Student: The target is a DUF2188 domain-containing protein from Pseudomonadales, possibly just one domain of it: METYHITREANRWLLREEGDPRVLIETASREAALEQARDYMKLRTATVKVHGSDGEVEEERHYPQEQNPRATGG

The starting design is an 82-residue minibinder: GSITKKEIVDRIVERIEEKEAKNPRQLQDAVMDVLFEVRKESGDKIHINWGNFNYLLRLFVEGKISAEDLKAAFEKLMEELQ

This is the structural model for those sequences.
């Protein structure tokens, strides 16, 4: 299982794999970073730790997501 | 000099075929490896839309499109990059 981080640096939001300094996704907003990370992780098994502006982890997202959506009819 | 979108796409498809990528993780890794190399060689940051790229990568692995089709589709998607 792989671990990734979404962090804010210089008014940009970055996705990186833990232990790897290379930037996989770079966006102008937290919401855009989450959206692109969600799409990127649809094909992977991973945990994404989302950091706040203060640098602390505010939430974790696990992929693949649990399939218990209240909006999906089928 | 700078690298063209076509050269980037050609490298991506060649990397995918060279590795005989069979699963989605390998496909995305091949894409990112090329983009990291481009940044190191030319300094260009390439941003892609993973929703669109994932869809095309899946079709390619399933054998529903050819490597030529994948190249053409990626080139079209990358025309939207800055």
């Amino acid at each position: 299982m792989e671990t990734y981080h979404i962090t804010r640096e210089a008014n940009r939001w970055l996705l990186r794999e833990e232990g790897d300094p290379r930037v996989l996704i770079e966006t102008a907003s937290r919401e855009a970073a989450l959206e692109q990370a969600r799409d990127y992780m649809k094909l992977r098994t991973a945990t994404v730790k989302v950091h706040g502006s203060d640098g602390e982890v505010e939430e974790e997202r696990h992929y693949p997501q649990e399939q218990n959506p209240r909006a999906t009819g089928g | 000099g700078s690298i063209t979108k076509k050269e980037i796409v050609d490298r991506i498809v060649e990397r995918i075929e060279e590795k005989e990528a069979k699963n989605p993780r390998q496909l995305q890794d091949a894409v990112m490896d090329v983009l990291f190399e481009v940044r190191k060689e030319s300094g260009d940051k390439i941003h892609i839309n993973w929703g669109n790229f994932n869809y095309l990568l899946r079709l390619f692995v399933e054998g529903k499109i050819s490597a030529e089709d994948l190249k053409a589709a990626f080139e079209k998607l990358m025309e939207e990059l800055q």

How does it sit?

Tutor: The structures and the effects on binding all come from computation, with nothing measured. The binder's second helix lays P24, Q28, M32 and F36 across target residues L43, Y40, L24, V23 and R22, while its R25 and D29 form salt bridges with target E2 and R44. In the following loop, K45 and H47 meet target E26. From the third helix, W50 and N54 reach the target helix spanning Q36 to L43.

Student: Binder loop residue N49 only grazes target Q36. What does N49G do?

Tutor: It is predicted to destabilize the complex strongly, and no reliable pose emerges. So faint a contact hardly explains that, though glycine may make the loop too flexible.

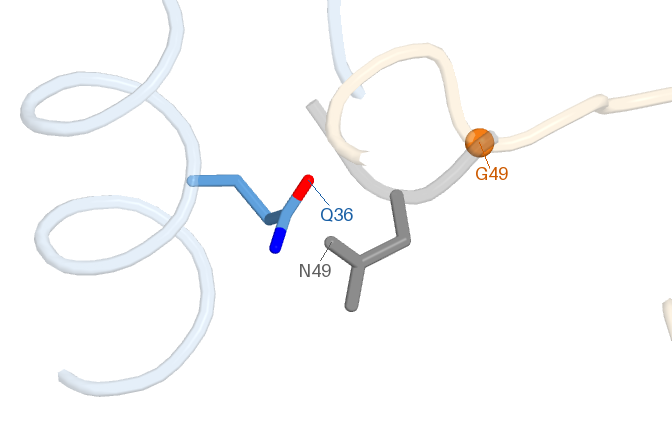
N49G laid onto the earlier pose near target Q36, with the old side chain gray, the new residue orange and target residues blue. Dashes in these pictures mark polar contacts in a single prediction; some don't hold up in repeat predictions, and the text doesn't count them.

Student: What about L57I? That third-helix leucine has no lasting contact with the target.

Tutor: This mutant is predicted to stabilize the complex and becomes the current lead. Isoleucine makes no steady contact either, so the interface offers no explanation. Its branching near the backbone might adjust the binder's own packing.

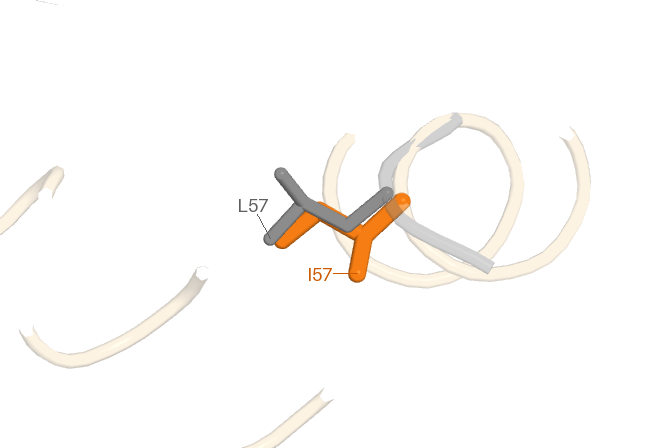
L57I, with no target residue close enough to draw.

Student: Binder Q28 rests against target Y40, L43 and R44, hydrogen bonding to R44 and the Y40 backbone. How does Q28R fare?

Tutor: The prediction is a large destabilization, with no dependable pose. Arginine probably fits poorly because it is longer, cannot accept hydrogen bonds as glutamine does, and brings positive charge beside target R44.

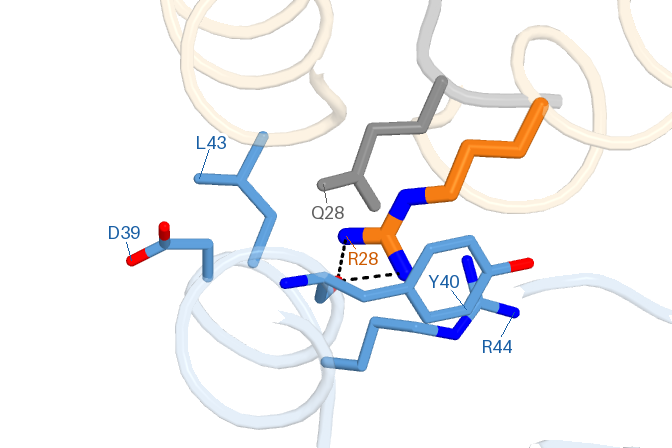
Q28R with target D39, Y40, L43 and R44.

Student: Binder F36 lies over target R22, V23 and L24. What happens with F36V?

Tutor: It is predicted to stabilize the complex, and joins L57I in the current lead. Valine touches only target R22, but binder M32 now reaches target Y40, and binder R39 hydrogen bonds to the backbone of target V23 and L24. Removing the bulky ring may let the helix settle closer.

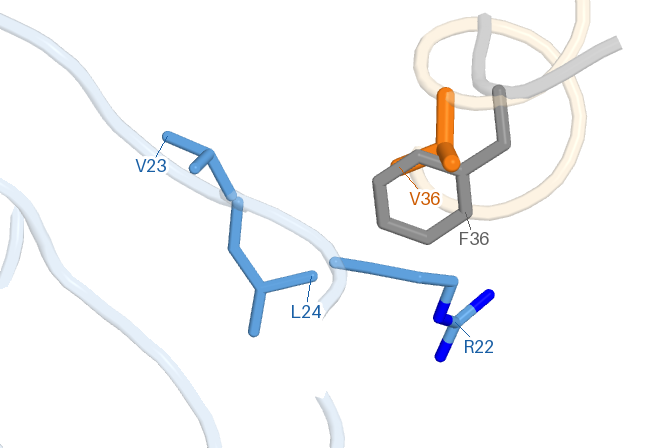
F36V with target R22, V23 and L24.

Student: And P24V, where the binder's proline leans on target L43?

Tutor: Strong destabilization is predicted, and the binder has no convincing placement. Proline often suits the start of a helix, so it may set a local shape that valine cannot hold.

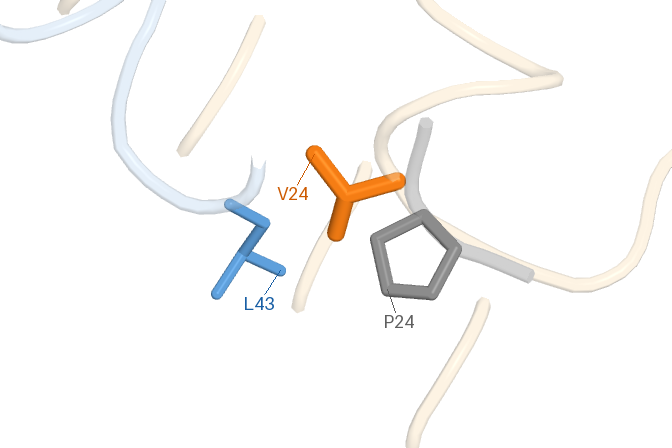
P24V with target L43.

Student: Binder D29 and D33 form salt bridges with target R44 and R22, respectively. What does D29Y/D33E give?

Tutor: The pair is predicted to destabilize the complex greatly, leaving no trustworthy pose. Tyrosine removes a charge that complements target R44, while glutamate keeps its charge but extends it farther. Either edit could contribute.

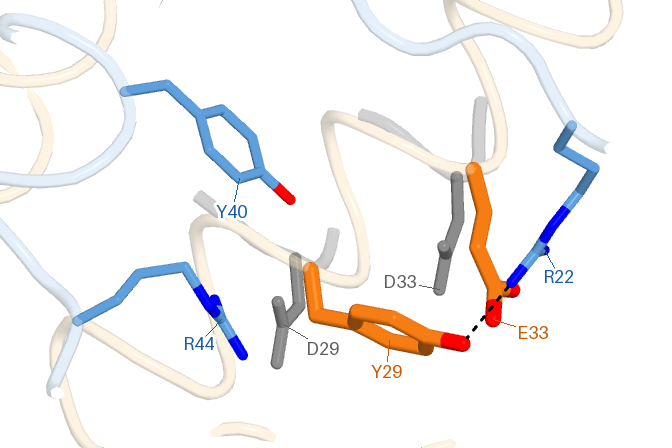
D29Y/D33E with target R22, Y40 and R44.

Student: Q28E/V36D changes the glutamine bonded to target Y40 and R44, and the valine against target R22. How does that go?

Tutor: The modelled complex is heavily destabilized, with no clear pose. Acids near arginines look attractive, but glutamate cannot donate a hydrogen bond to a backbone carbonyl, and aspartate is a poor helix former. This mutant cannot separate those possibilities.

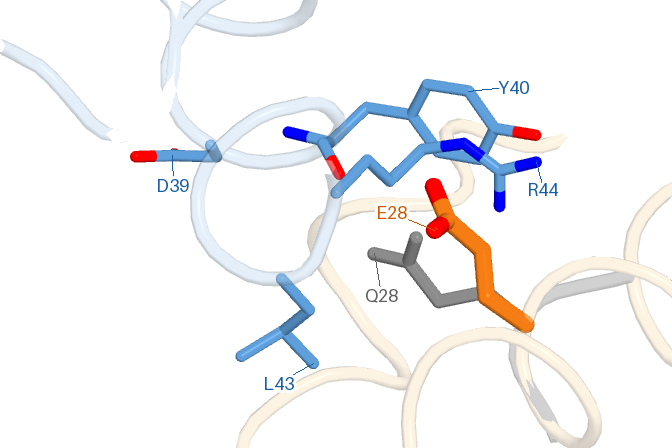
Q28E laid onto the earlier pose, with target D39, Y40, L43 and R44.

Student: In the current lead, R25 touches target R44, and M32 sits on target L24 and Y40. What about R25K/M32L?

Tutor: Together they are predicted to destabilize the complex sharply. K25 pairs with target E2 but stays near the positive R44, and L32 touches target R22 and L24 without reaching Y40. Although contacts appear elsewhere, binder Q28 stops packing against target R44, and binder R39 loses its bond to target L24. Branched leucine may fit less well than flexible methionine, but neither edit is isolated.

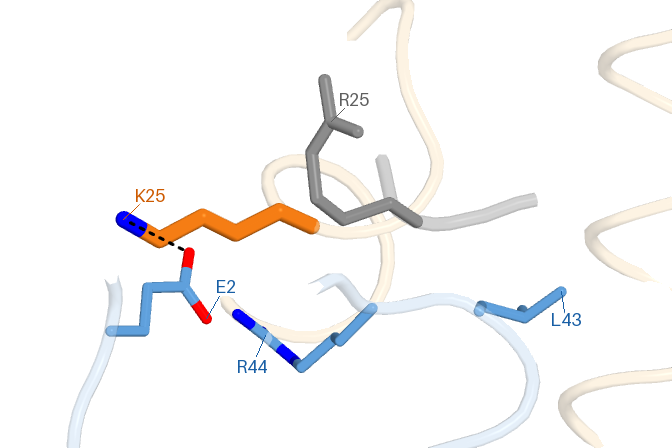
R25K with target E2, L43 and R44.

Student: What does V36E do to the binder's contact with target R22?

Tutor: A large loss of stability is predicted. Glutamate still touches R22 but forms no salt bridge. Binder R39 loses its bond to target V23, and binder R25 and Q28 no longer nestle against target R44. A longer, charged side chain seems to disturb how the helix sits.

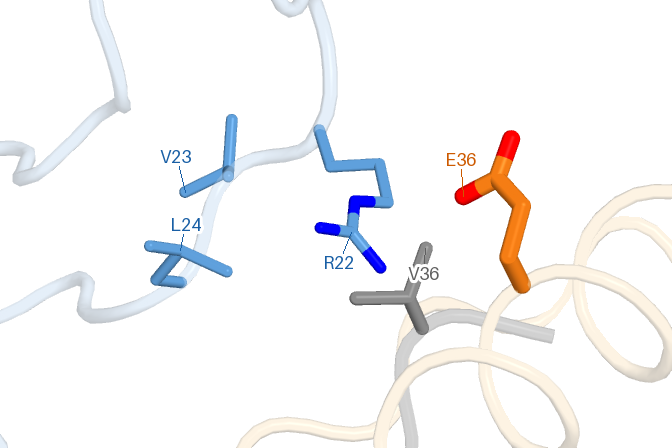
V36E with target R22, V23 and L24.

Student: Binder P24 contacts target L43, and binder R39 bonds to the backbone of target V23 and L24. How does P24L/R39I do?

Tutor: It is predicted to destabilize the complex severely. Leucine keeps the L43 contact, but isoleucine, whose side chain cannot hydrogen bond, loses steady touch with the target. Binder W50 also loses its bond to target Q36. Those missing bonds plausibly matter, as may the missing proline.

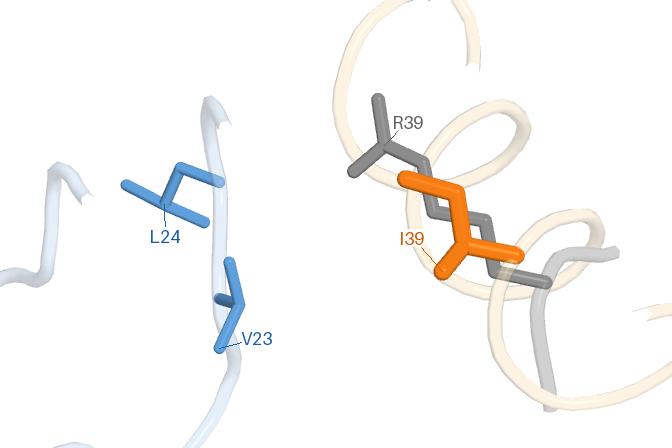
R39I with target V23 and L24.

Student: And D29L alone, at the aspartate paired with target R44?

Tutor: The complex is predicted to be far less stable, and no reliable pose remains. Leucine, like tyrosine earlier, cannot form that salt bridge, which suggests the negative charge matters here.

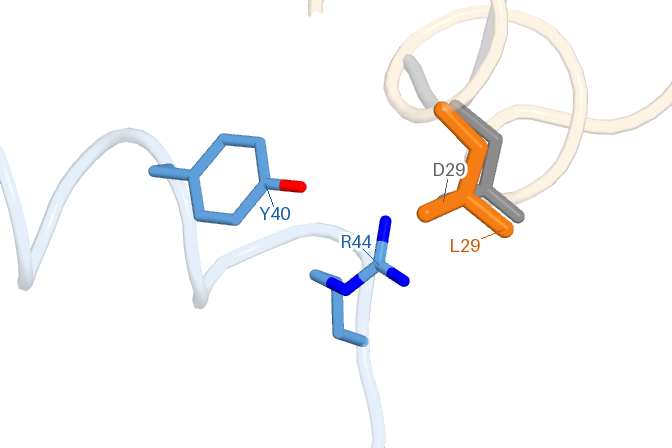
D29L laid onto the earlier pose, with target Y40 and R44.

Student: Neither K40 in the binder's second helix nor R58 in its third touches the target steadily. What comes of K40E/R58I?

Tutor: This mutant is predicted to stabilize the complex, so both edits enter the current lead. I58 packs against target L43, and E40 just brushes target R22. Added nonpolar contact and a more suitable charge near the arginine could each help, but their shares are unknown.

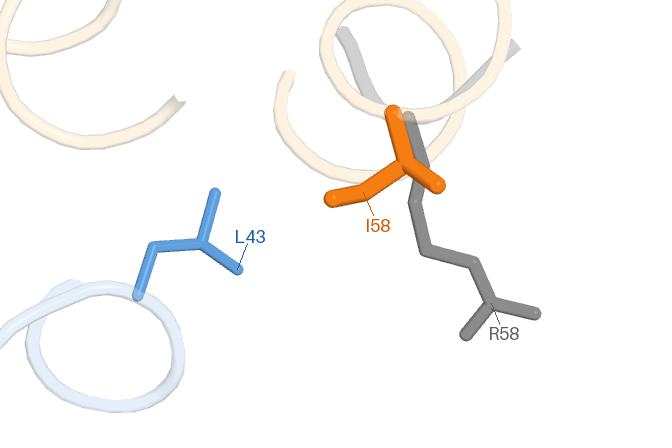
R58I with target L43.

Student: How about Q28Y, at the glutamine tucked among target Y40, L43 and R44?

Tutor: Tyrosine is predicted to destabilize the complex greatly, with no credible pose. Its rigid ring probably cannot fit the same space or reproduce the amide's hydrogen bonds.

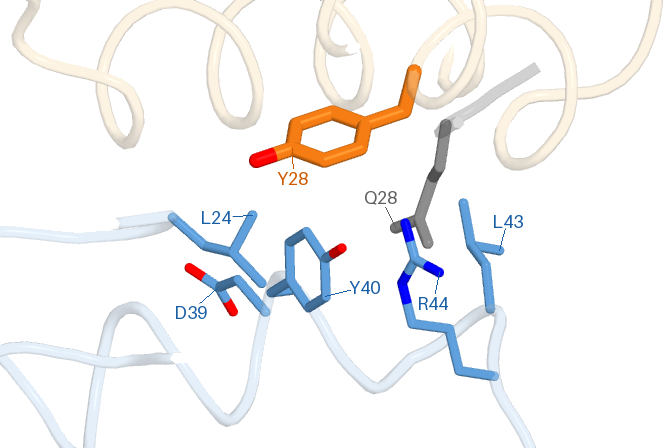
Q28Y with target L24, D39, Y40, L43 and R44.

Student: V36I adds one carbon to the binder residue against target R22. What follows?

Tutor: It is predicted to destabilize the complex. Isoleucine retains the R22 contact, while binder H47 stops packing against target E26. Since valine also outperforms phenylalanine and glutamate, room here appears limited.

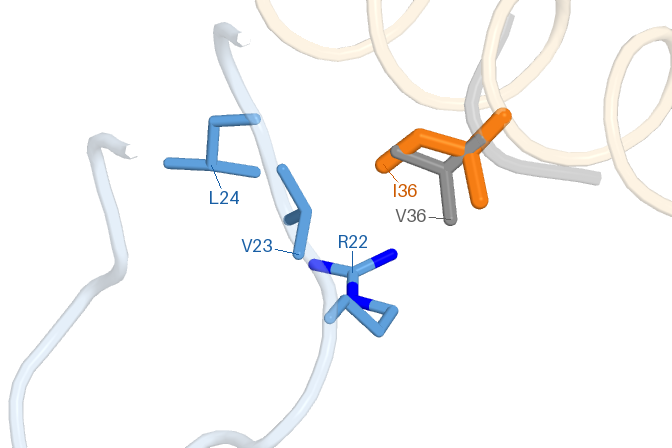
V36I with target R22, V23 and L24.

Student: Binder Q28 bonds to target Y40 and R44, whereas binder E40 only skims target R22. What about Q28M/E40D?

Tutor: Here the predicted destabilization is large, and the pose is uncertain. Methionine is near glutamine's size but lacks its amide. That explanation fits the other Q28 mutants, although E40D may contribute.

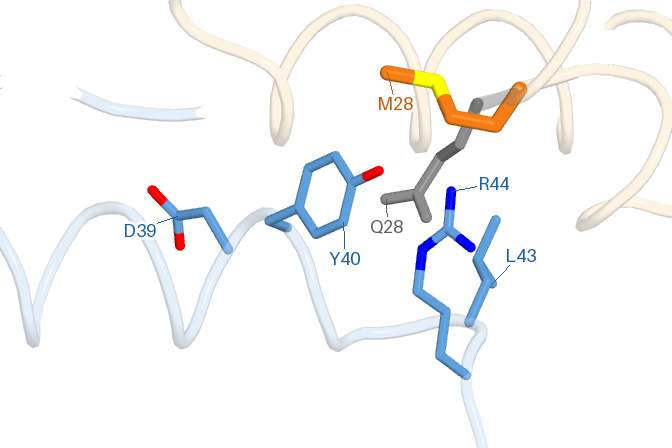
Q28M with target D39, Y40, L43 and R44.

Student: Binder W50 covers target D39 and Y40 and makes a backbone hydrogen bond to target Q36, while binder I58 meets target L43. How does W50M/I58V fare?

Tutor: The pair is predicted to destabilize the complex. M50 keeps only the Y40 contact, and V58 still reaches L43. Binder V36 gains target L24, but binder H47 loses its packing with target E26. Losing the broad tryptophan ring is a plausible cause, though the smaller valine could matter too.

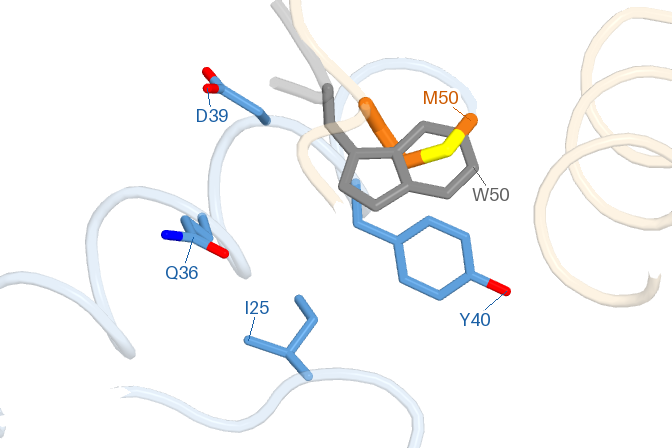
W50M with target I25, Q36, D39 and Y40.

Student: Binder loop residue I48 makes only glancing contact with target Q36. What does I48K do?

Tutor: It strongly destabilizes the predicted complex. Lysine finds no steady partner, and binder Q28, H47 and W50 each lose an interaction, although W50 gains target I25. Isoleucine may brace the loop in a way a charged residue cannot.

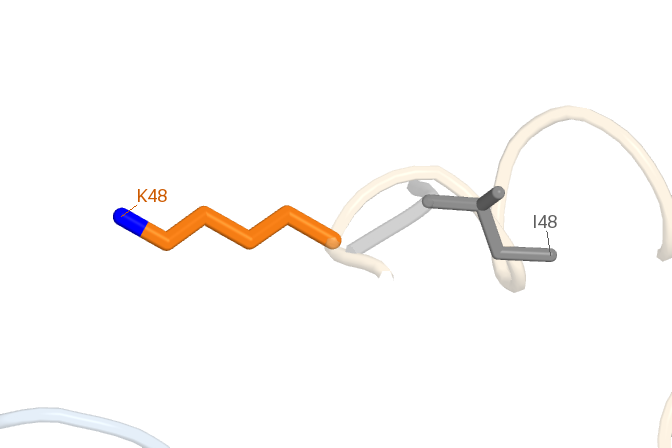
I48K with the old binder laid onto the new pose and no target residue close enough to draw.

Student: Which design comes out best overall?

Tutor: The one carrying F36V/K40E/L57I/R58I, predicted to form a far more stable complex than the starting design, with a confidently modelled interface. Its sequence is: GSITKKEIVDRIVERIEEKEAKNPRQLQDAVMDVLVEVREESGDKIHINWGNFNYLIILFVEGKISAEDLKAAFEKLMEELQ

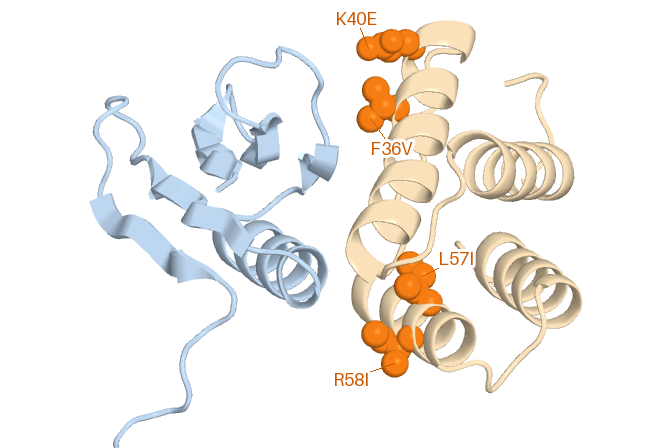
The whole final complex, with the target pale blue, the binder pale orange and the side chains changed by F36V/K40E/L57I/R58I as orange spheres.

Student: So what does this target want from a binder?

Tutor: The predictions favor glutamine at binder position 28, bonding to target Y40 and R44. Around it, they favor nonpolar cover for target L24, Y40 and L43, supplied by binder P24, M32, W50 and I58. Binder acids D29 and D33 complement target R44 and R22, and binder K45 pairs with target E26. Binder R39, H47 and N54 add hydrogen bonds to the target's backbone. Several of these roles rest only on modelled contacts or paired edits.

They also favor a small valine at binder position 36, isoleucine at 57, and keeping I48 and N49 in the loop despite their scant contact. They disfavor replacing the binder's Q28 or P24, removing the charge at 29, and putting bulk or an acid at 36, even with a target arginine nearby.